# Mutating a nanobody against a cyanovirin-N domain protein

Target, a cyanovirin-N domain-containing protein from Xylariales (possibly one domain of it): MKLLTIITLQAALSGVSAAPAPNDCLVKQRSKLKSCNGFSVDTGTSNNLAFLHAECLGYDDKGGKWTKVETGIDLNKCLANVDGHLNGRKNGNFKVHCDNVYVALDSASGVVNLTANCVGPLLKRQTSIDLGQFVTVDNGGLVCFGQN

Starting nanobody (VHH): DVQLVESGGGLVNPGGSLRLSCAASGRTVSTITMGWFRQAPGKEREFVVAIGRRGYTLDAVSLEGRFTISRDNAKNTVYLQINSLRPEDTAVYYCASYDKGNFWRLRDADEASYWGQGTLVTVSS

Predicted complex (target, then binder):
């Protein structure tokens, strides 16, 4: 019998799409941040910065291995303040209206919550949002609304 | 609103070492991702090495580890240490910073947001 024909013909051309994510169904489905840890938010010395840092699992084509590396995204690309409530929104620039920004991972549920005090109709109020609803991982990079 | 100024270039003999500096202003280097590129005469700008906020580094495949990036937060400066210099290392070396956080794309010059003016390294006979 033989069947030795096909085994290795394909693997040569592009390792790019050959980099399967662990639990591919979960990682691809609905933007869960389960391949990441080490979340923090850096607001810097500027009133307008809110940079989410994490370490996320990605495939390095050069190394041929899955590796956790640092990544991040400016959350102003991902969030808006709507009357004291955080909402996912492309380029929503939430930080101009919010302070006391922090992020926490609930290790039991895997939910990554961003919390901030944001301007509402009367007063600033504390509001939180599950970042996993709109922040996704693309090979170790954080993405929201097509932006990285 | 990041400004980058390279220094430390010059004429060196083959086999020598050189340390280039990139002084940053506008942001602290601990809060941004920074890297080095080089451009030899007649060639396109080529990625050398980058360092992220948390200290992870990404090297160019072809440079065999002779290039090391480091950071001094007190001086708001990033360094490129070049060892075992060869004539083919002759180039203008550019410092860059990135607004984006995707670590694997730091090798792409189009991902850089701010550039320095460059410093010339010449490796002679």
């Amino acid at each position: 019998m033989k069947l030795l024909t096909i085994i290795t013909l394909q693997a040569a051309l592009s390792g790019v799409s050959a980099a399967p994510a662990p639990n591919d169904c979960l990682v691809k489905q609905r933007s869960k941040l389960k391949s990441c840890n080490g979340f923090s938010v850096d607001t810097g010395t500027s009133n307008n910065l809110a940079f989410l840092h994490a370490e996320c699992l990605g495939y390095d084509d050069k190394g041929g291995k899955w590796t956790k590396v640092e990544t991040g995204i400016d959350l102003n690309k991902c969030l808006a303040n709507v009357d004291g409530h955080l909402n996912g929104r492309k380029n929503g620039n939430f930080k101009v209206h919010c302070d006391n920004v922090y992020v926490a991972l609930d290790s039991a549920s895997g939910v990554v919550n961003l919390t901030a005090n944001c301007v509402g109709p009367l007063l600033k109020r504390q509001t939180s949002i599950d970042l996993g609803q709109f922040v996704t991982v693309d090979n170790g990079g954080l993405v929201c609304f097509g932006q990285n | 609103d990041v400004q980058l100024v390279e220094s430390g270039g010059g004429l060196v003999n083959p086999g020598g070492s050189l340390r280039l500096s990139c002084a940053a202003s506008g942001r602290t280097v601990s809060t941004i991702t920074m890297g080095w590129f080089r451009q030899a005469p007649g060639k396109e700008r080529e990625f050398v090495v980058a360092i992220g906020r948390r200290g992870y580094t990404l090297d160019a495949v072809s440079l065999e580890g002779r290039f090391t990036i480091s950071r001094d937060n007190a001086k708001n400066t990033v360094y490129l240490q070049i060892n075992s210099l060869r004539p083919e290392d002759t180039a203008v070396y550019y410092c860059a910073s990135y607004d984006k956080g995707n670590f694997w794309r730091l090798r792409d010059a189009d991902e850089a947001s701010y550039w320095g003016q460059g410093t010339l390294v010449t490796v002679s006979s």

The nanobody's CDR2 and CDR3 loops meet a target strand containing V69, E70 and T71, with the acidic target residues E55 and D60 nearby. Numbering is sequential along each chain, and mutations are always in the nanobody. All structures and outcomes here are computational predictions about the interface, not measurements. Each step is compared with the working design, initially the starting sequence.

## The middle of CDR3

Step 1 is N102T, at a residue that only grazes target T71, D138 and G141. The mutation would seem to lower predicted affinity and is dropped. No reliable pose emerges, and such faint contacts do not explain the loss.

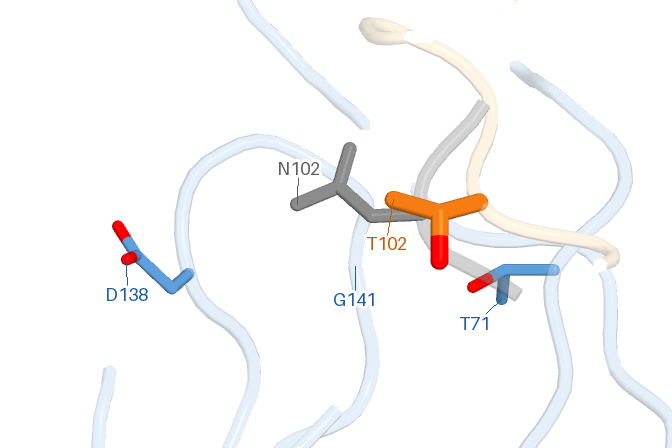
N102T near target T71, D138 and G141, with the old side chain gray, the new one orange and target residues blue. These views use one predicted model apiece and draw its polar contacts as dashes; the text counts only contacts that most of the models share.

Step 2 is G101Y/F103L. The G101 backbone hydrogen-bonds to target T71, and F103 rests against target V69 and E70. When both are changed, modeled binding weakens, and neither is kept. The pose is uncertain, and the two effects cannot be separated.

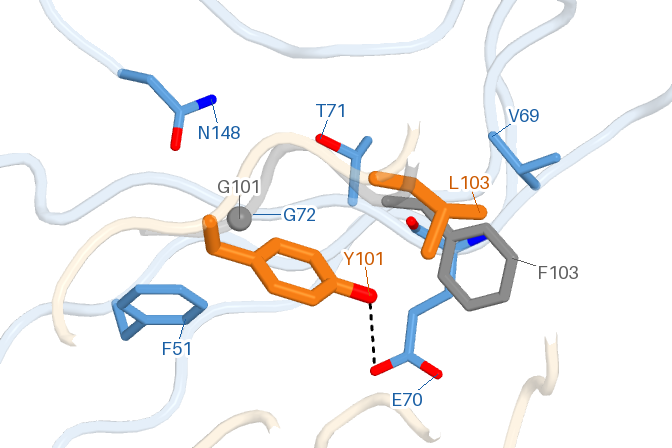
G101Y/F103L with target F51, V69, E70 and T71.

## The loops around target E55 and E70

Step 3 is Y56E. This CDR2 tyrosine hydrogen-bonds to target E55, lies against E55, V69 and E70, and bonds to E70 through its backbone. The predicted affinity of Y56E trails that of the working design by far. The complex is poorly defined, but a carboxylate between two target glutamates would probably be repelled.

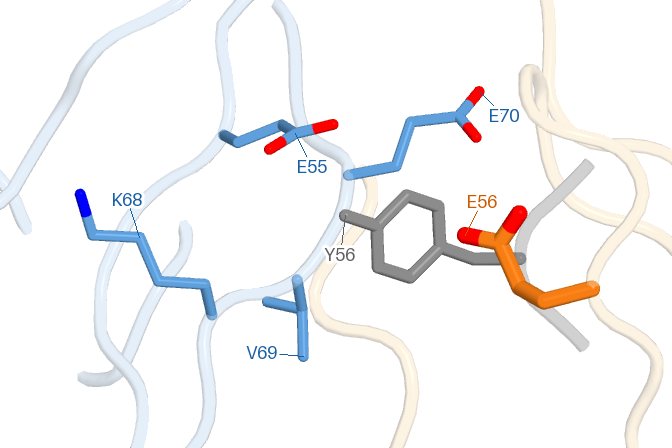
Y56E with target E55, V69 and E70.

Step 4 is K100E, reversing the charge of a CDR3 residue that leans on target N148. As modeled, it appears to impair binding and leaves no dependable pose. N148 ends the target chain, so its terminal carboxylate may favor lysine.

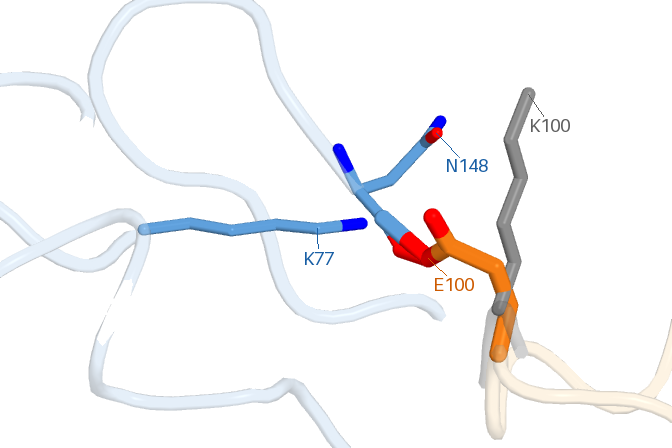
K100E with target K77 and N148.

Step 5 is Y56F, removing the hydroxyl that bonds to target E55. In terms of predicted binding, it is neither a gain nor a loss, and tyrosine stays. Phenylalanine keeps the packing and the backbone bond to target E70, suggesting that the hydroxyl adds little.

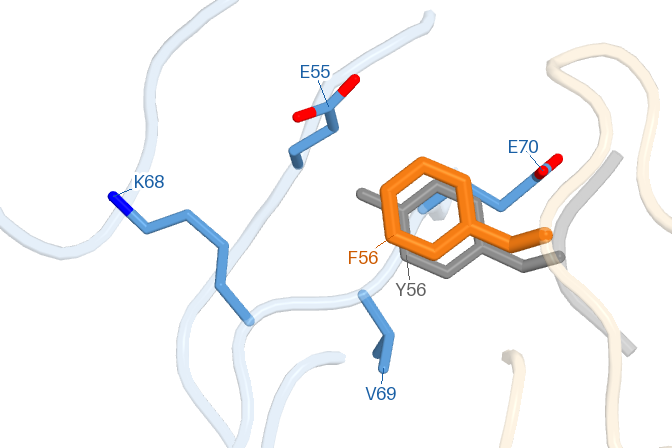
Y56F with target E55, V69 and E70.

Step 6 is R54S, in CDR2. The arginine forms a salt bridge with target E55, hydrogen-bonds to S40 and the G38 backbone, and packs against H53 and E70, while its own backbone bonds to E70. The mutation severely compromises predicted affinity. No pose is trustworthy, but serine cannot span the same distance, and the starting design may depend on that reach.

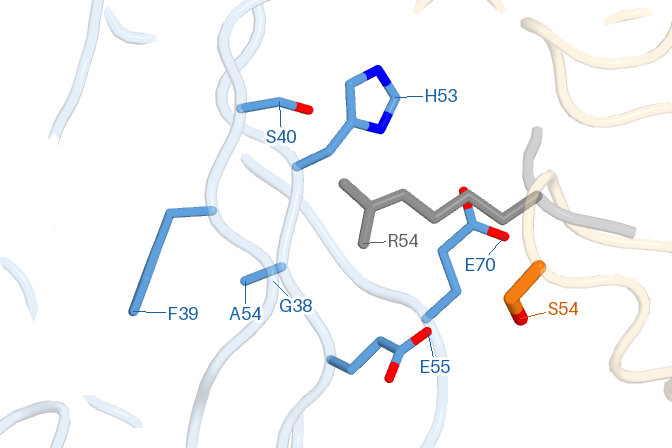
R54S with target G38, S40, H53, E55 and E70.

Step 7 is G55T, at a CDR2 glycine whose backbone bonds to target E70. It would seem to leave predicted affinity lower. The pose is unresolved; a branched side chain may resist the backbone shape that glycine allows.

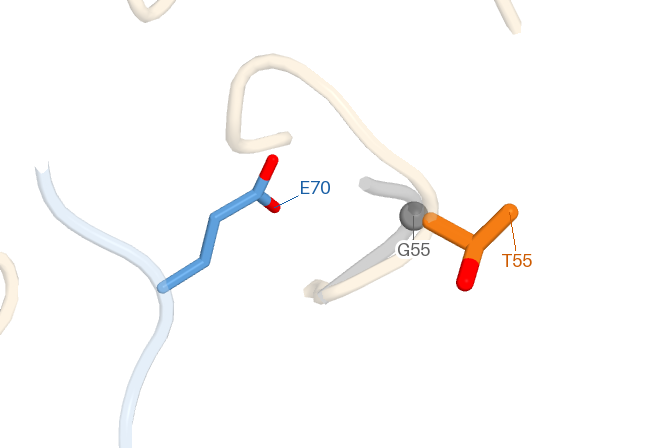
G55T beside target E70.

Step 8 is K100E/N102T, altering the contact with target N148 and the faint ones around T71. With both applied, binding is expected to weaken sharply. No convincing pose forms, and the separate penalties appear to accumulate.

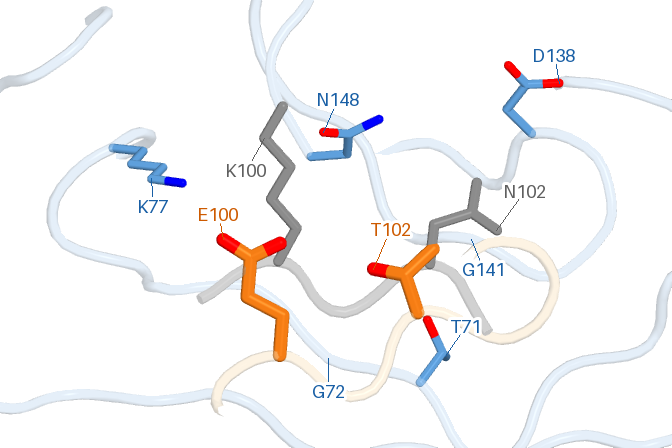
K100E/N102T with target T71, K77, G141 and N148.

Step 9 is Y56D, replacing the ring that lies on target E55, V69 and E70. Its computed affinity falls far below that of the working design, with no settled pose. Together with Y56E, this suggests that the acidic patch rejects negative charge.

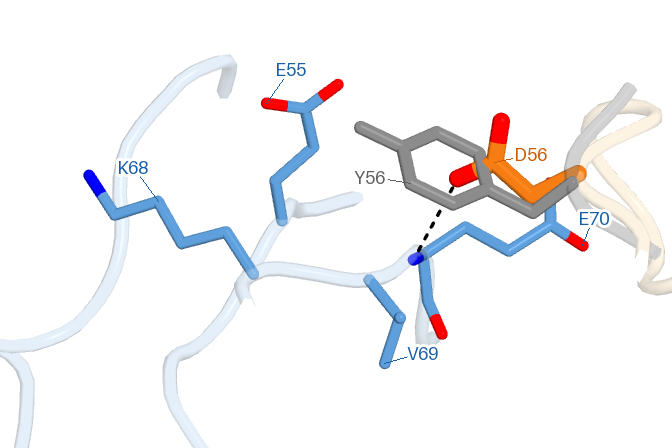
Y56D with target E55, V69 and E70.

## CDR3 from target D60 to N148, with CDR2 alongside

Step 10 is K100E/G101Y/N102T, spanning residues that touch target N148 and T71. The trio appears to impair modeled binding, so the starting sequence remains the working design. The loss is milder than in step 8, hinting that Y101 compensates, although the pose is too uncertain to show how.

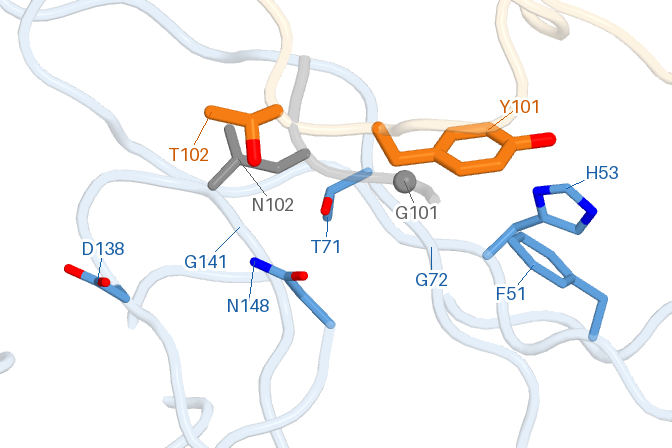
The G101Y and N102T mutations with target F51, T71, G72 and G141.

Step 11 is Y56S/G101Y/W104L. Y56 lies on target E55, V69 and E70, and the G101 backbone bonds to target T71. W104 covers target D60 and V69 and hydrogen-bonds to the N139 backbone. In terms of predicted binding, the combination is an improvement and becomes the working design.

S56 keeps the backbone bond to target E70 and gains another hydrogen bond to it. Y101 also bonds to E70 and packs along target E70, T71 and G72, while L104 sits on target G58, D60 and V69. R54 loses its links to target G38 and E55, and G55 its bond to E70. Smaller residues at 56 and 104 may let the loops settle differently, but no single mutation can be credited.

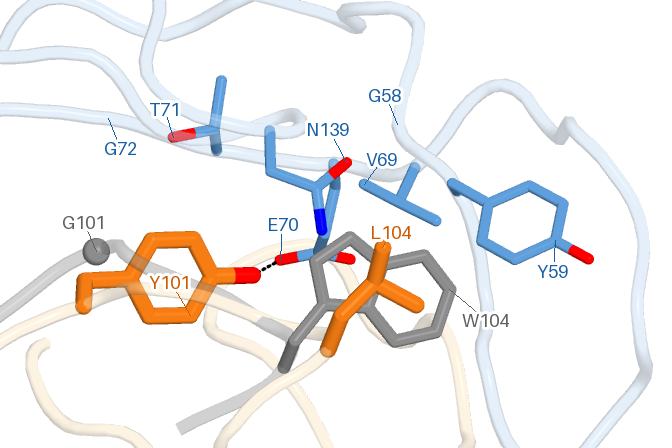
The W104L and G101Y mutations with target G58, V69, E70, T71 and G72.

Step 12 is T33A/K100E/N102T. T33, in CDR1, has no lasting target contact; K100 leans on target N148, and N102 now bonds to the target D138 backbone. These mutations greatly compromise predicted affinity and give no reliable pose. The result echoes step 8, leaving the role of T33A unknown.

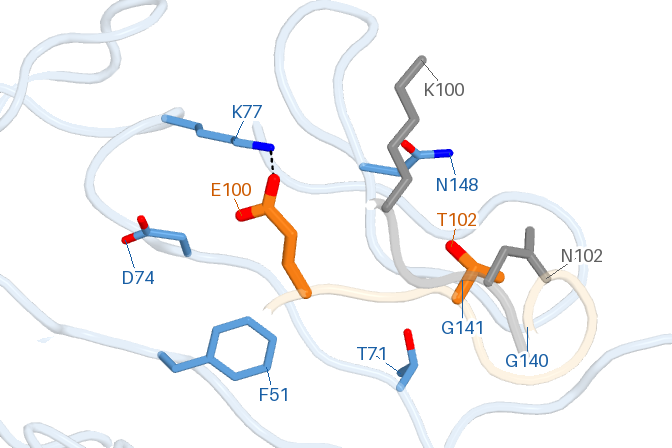
The K100E and N102T mutations with target T71, K77, G141 and N148.

Step 13 is G52K/R54I/L104P. G52 brushes target E70, R54 rests on target H53 and E70, and L104 covers target G58, D60 and V69. Predicted affinity would seem to be far lower, and the pose is undetermined. Lysine may crowd CDR2 or proline distort CDR3, but the causes are not separable.

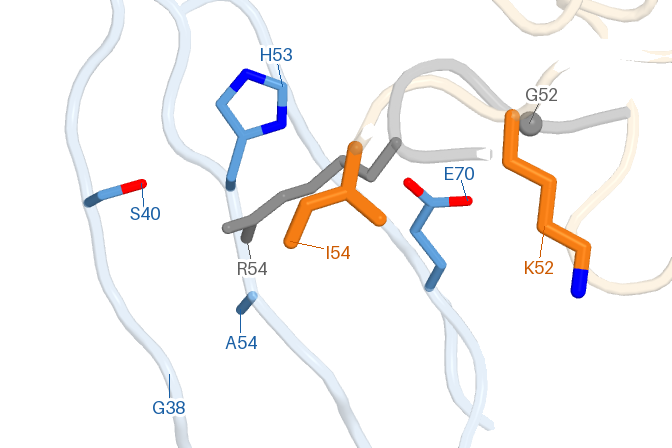
The G52K and R54I mutations with target S40, H53 and E70.

Step 14 is L58Y/N102T/R107G. L58, in CDR2, makes no persistent contact, and N102 bonds to the target D138 backbone. R107, in CDR3, forms a salt bridge with target D60 and lies against K62. When all three change, modeled binding weakens greatly, without a credible pose. Losing the salt bridge is one plausible contributor.

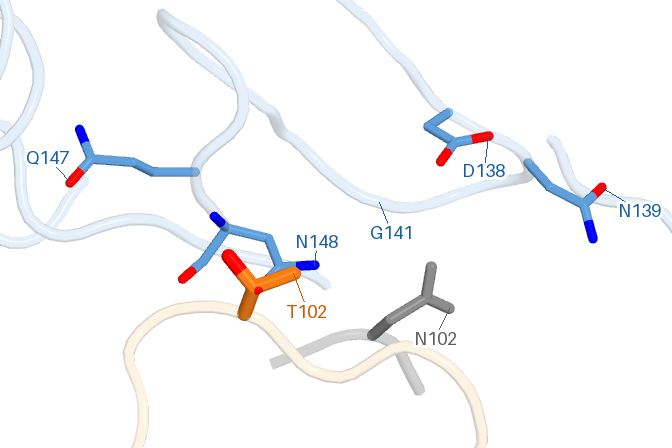
N102T, with the variant laid onto the earlier design's pose, near target D138, N139 and G141.

Step 15 is D99I/K100E. D99 has no stable target partner, and K100 touches target N148. The predicted affinity roughly equals that of the working design, which is retained. The pose shifts: I99 meets target F51, E100 forms a salt bridge with target K77, and R27 forms one with target D42. S56 loses its backbone bond to target E70 and R54 leaves target H53, so gains and losses may cancel.

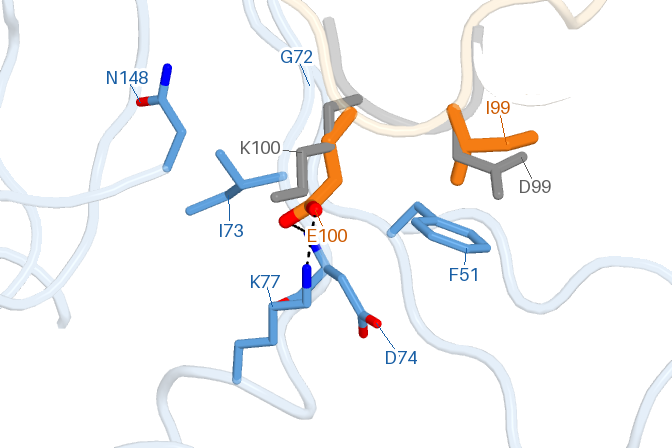
D99I/K100E, with the old binder laid onto the new pose, near target F51, D74 and K77.

## The target E70–T71 strand and its flanks

Step 16 is F103L, at the ring resting on target V69 and E70. As modeled, it appears to enhance binding and is carried forward. L103 packs on target E70 and makes a backbone-to-backbone hydrogen bond with it. R53 gains a salt bridge to target D42 and a hydrogen bond to target H53, while Y101 trades target E70 and T71 for F51. Leucine may let the backbones approach more closely. Given step 2, that benefit probably depends on Y56S, W104L or both.

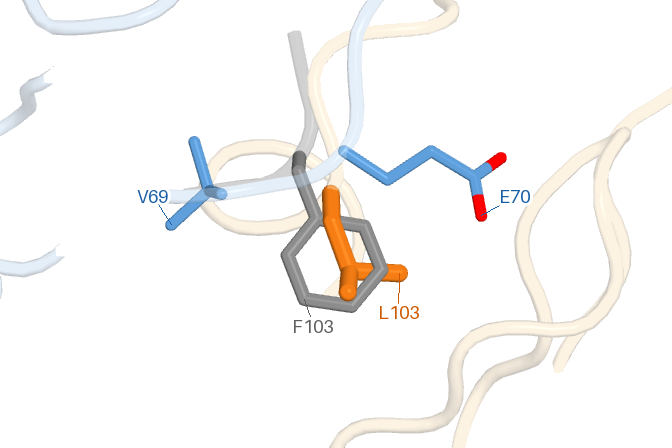
F103L with target V69 and E70.

Step 17 is K100E, where lysine now only skims target N148. In terms of predicted binding, it is a large step backward and is discarded. E100 forms a salt bridge with target K77 and packs on N148, but R53 loses its bond to target H53 and L103 its packing on target E70. The new ion pair may pull the loops from a better arrangement.

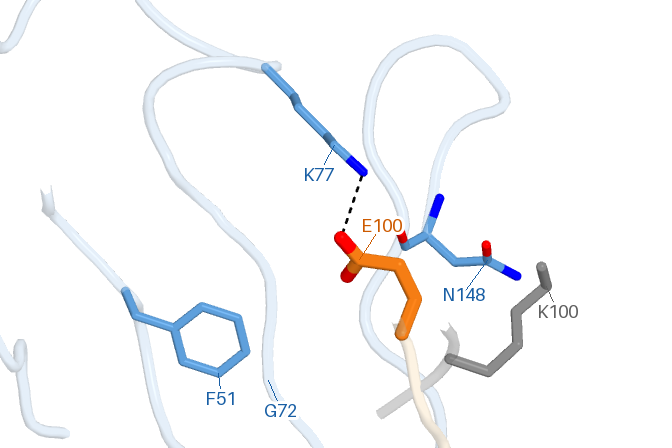
K100E with target K77 and N148.

Step 18 is R54A/N102T. R54 hydrogen-bonds to target S40, packs on H53 and E70, and bonds to E70 through its backbone. N102 bonds to the target N139 backbone and touches G141. The pair boosts predicted affinity and is kept. A54 retains the packing and backbone bond, while T102 hydrogen-bonds to target T71 and packs on T71 and G141. Arginine may have become dispensable once its salt bridge was gone, and the remodeled CDR3 may now suit threonine. Neither mutation is tested alone in this background.

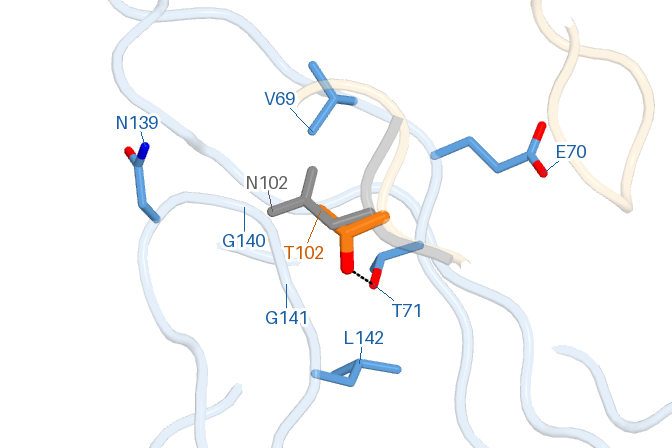
N102T with target T71, N139 and G141.

## What the target favors

The best design carries R54A/Y56S/G101Y/N102T/F103L/W104L. It has a confidently modeled interface and is predicted to bind far better than the start.

Final sequence: DVQLVESGGGLVNPGGSLRLSCAASGRTVSTITMGWFRQAPGKEREFVVAIGRAGSTLDAVSLEGRFTISRDNAKNTVYLQINSLRPEDTAVYYCASYDKYTLLRLRDADEASYWGQGTLVTVSS

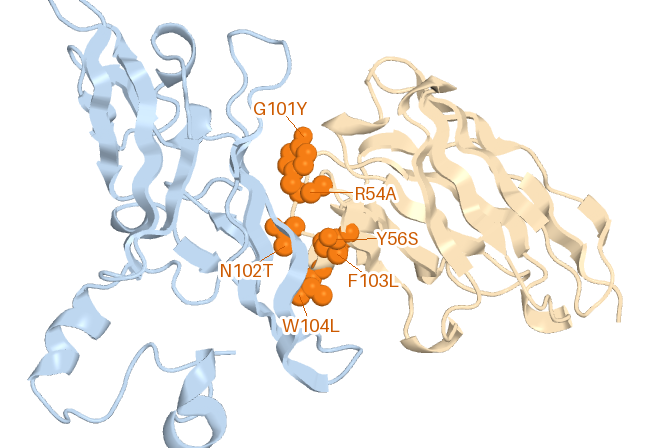
The final complex, with the target pale blue, the nanobody pale orange and side chains that differ from the start as orange spheres.

The predictions favor backbone hydrogen bonds to target E70 from nanobody positions 53–56 and 103. Small residues at 54–56 and leucine at 103 suit this arrangement. The rest of CDR3 supplies an aromatic ring at 101 for target F51 and G72, a short polar side chain at 102 for target T71, and leucine at 104 for target G58, D60 and V69. Arginines at 53 and 107 pair with target D42 and D60, and R105 hydrogen-bonds to target N148.

The predictions argue against acidic residues at 56, threonine at 55 and glutamate at 100, which at best breaks even. They also favor judging mutations in context: N102T, G101Y, F103L and a shortened residue 54 all appear in poorer variants of the starting design, yet all belong to the best one.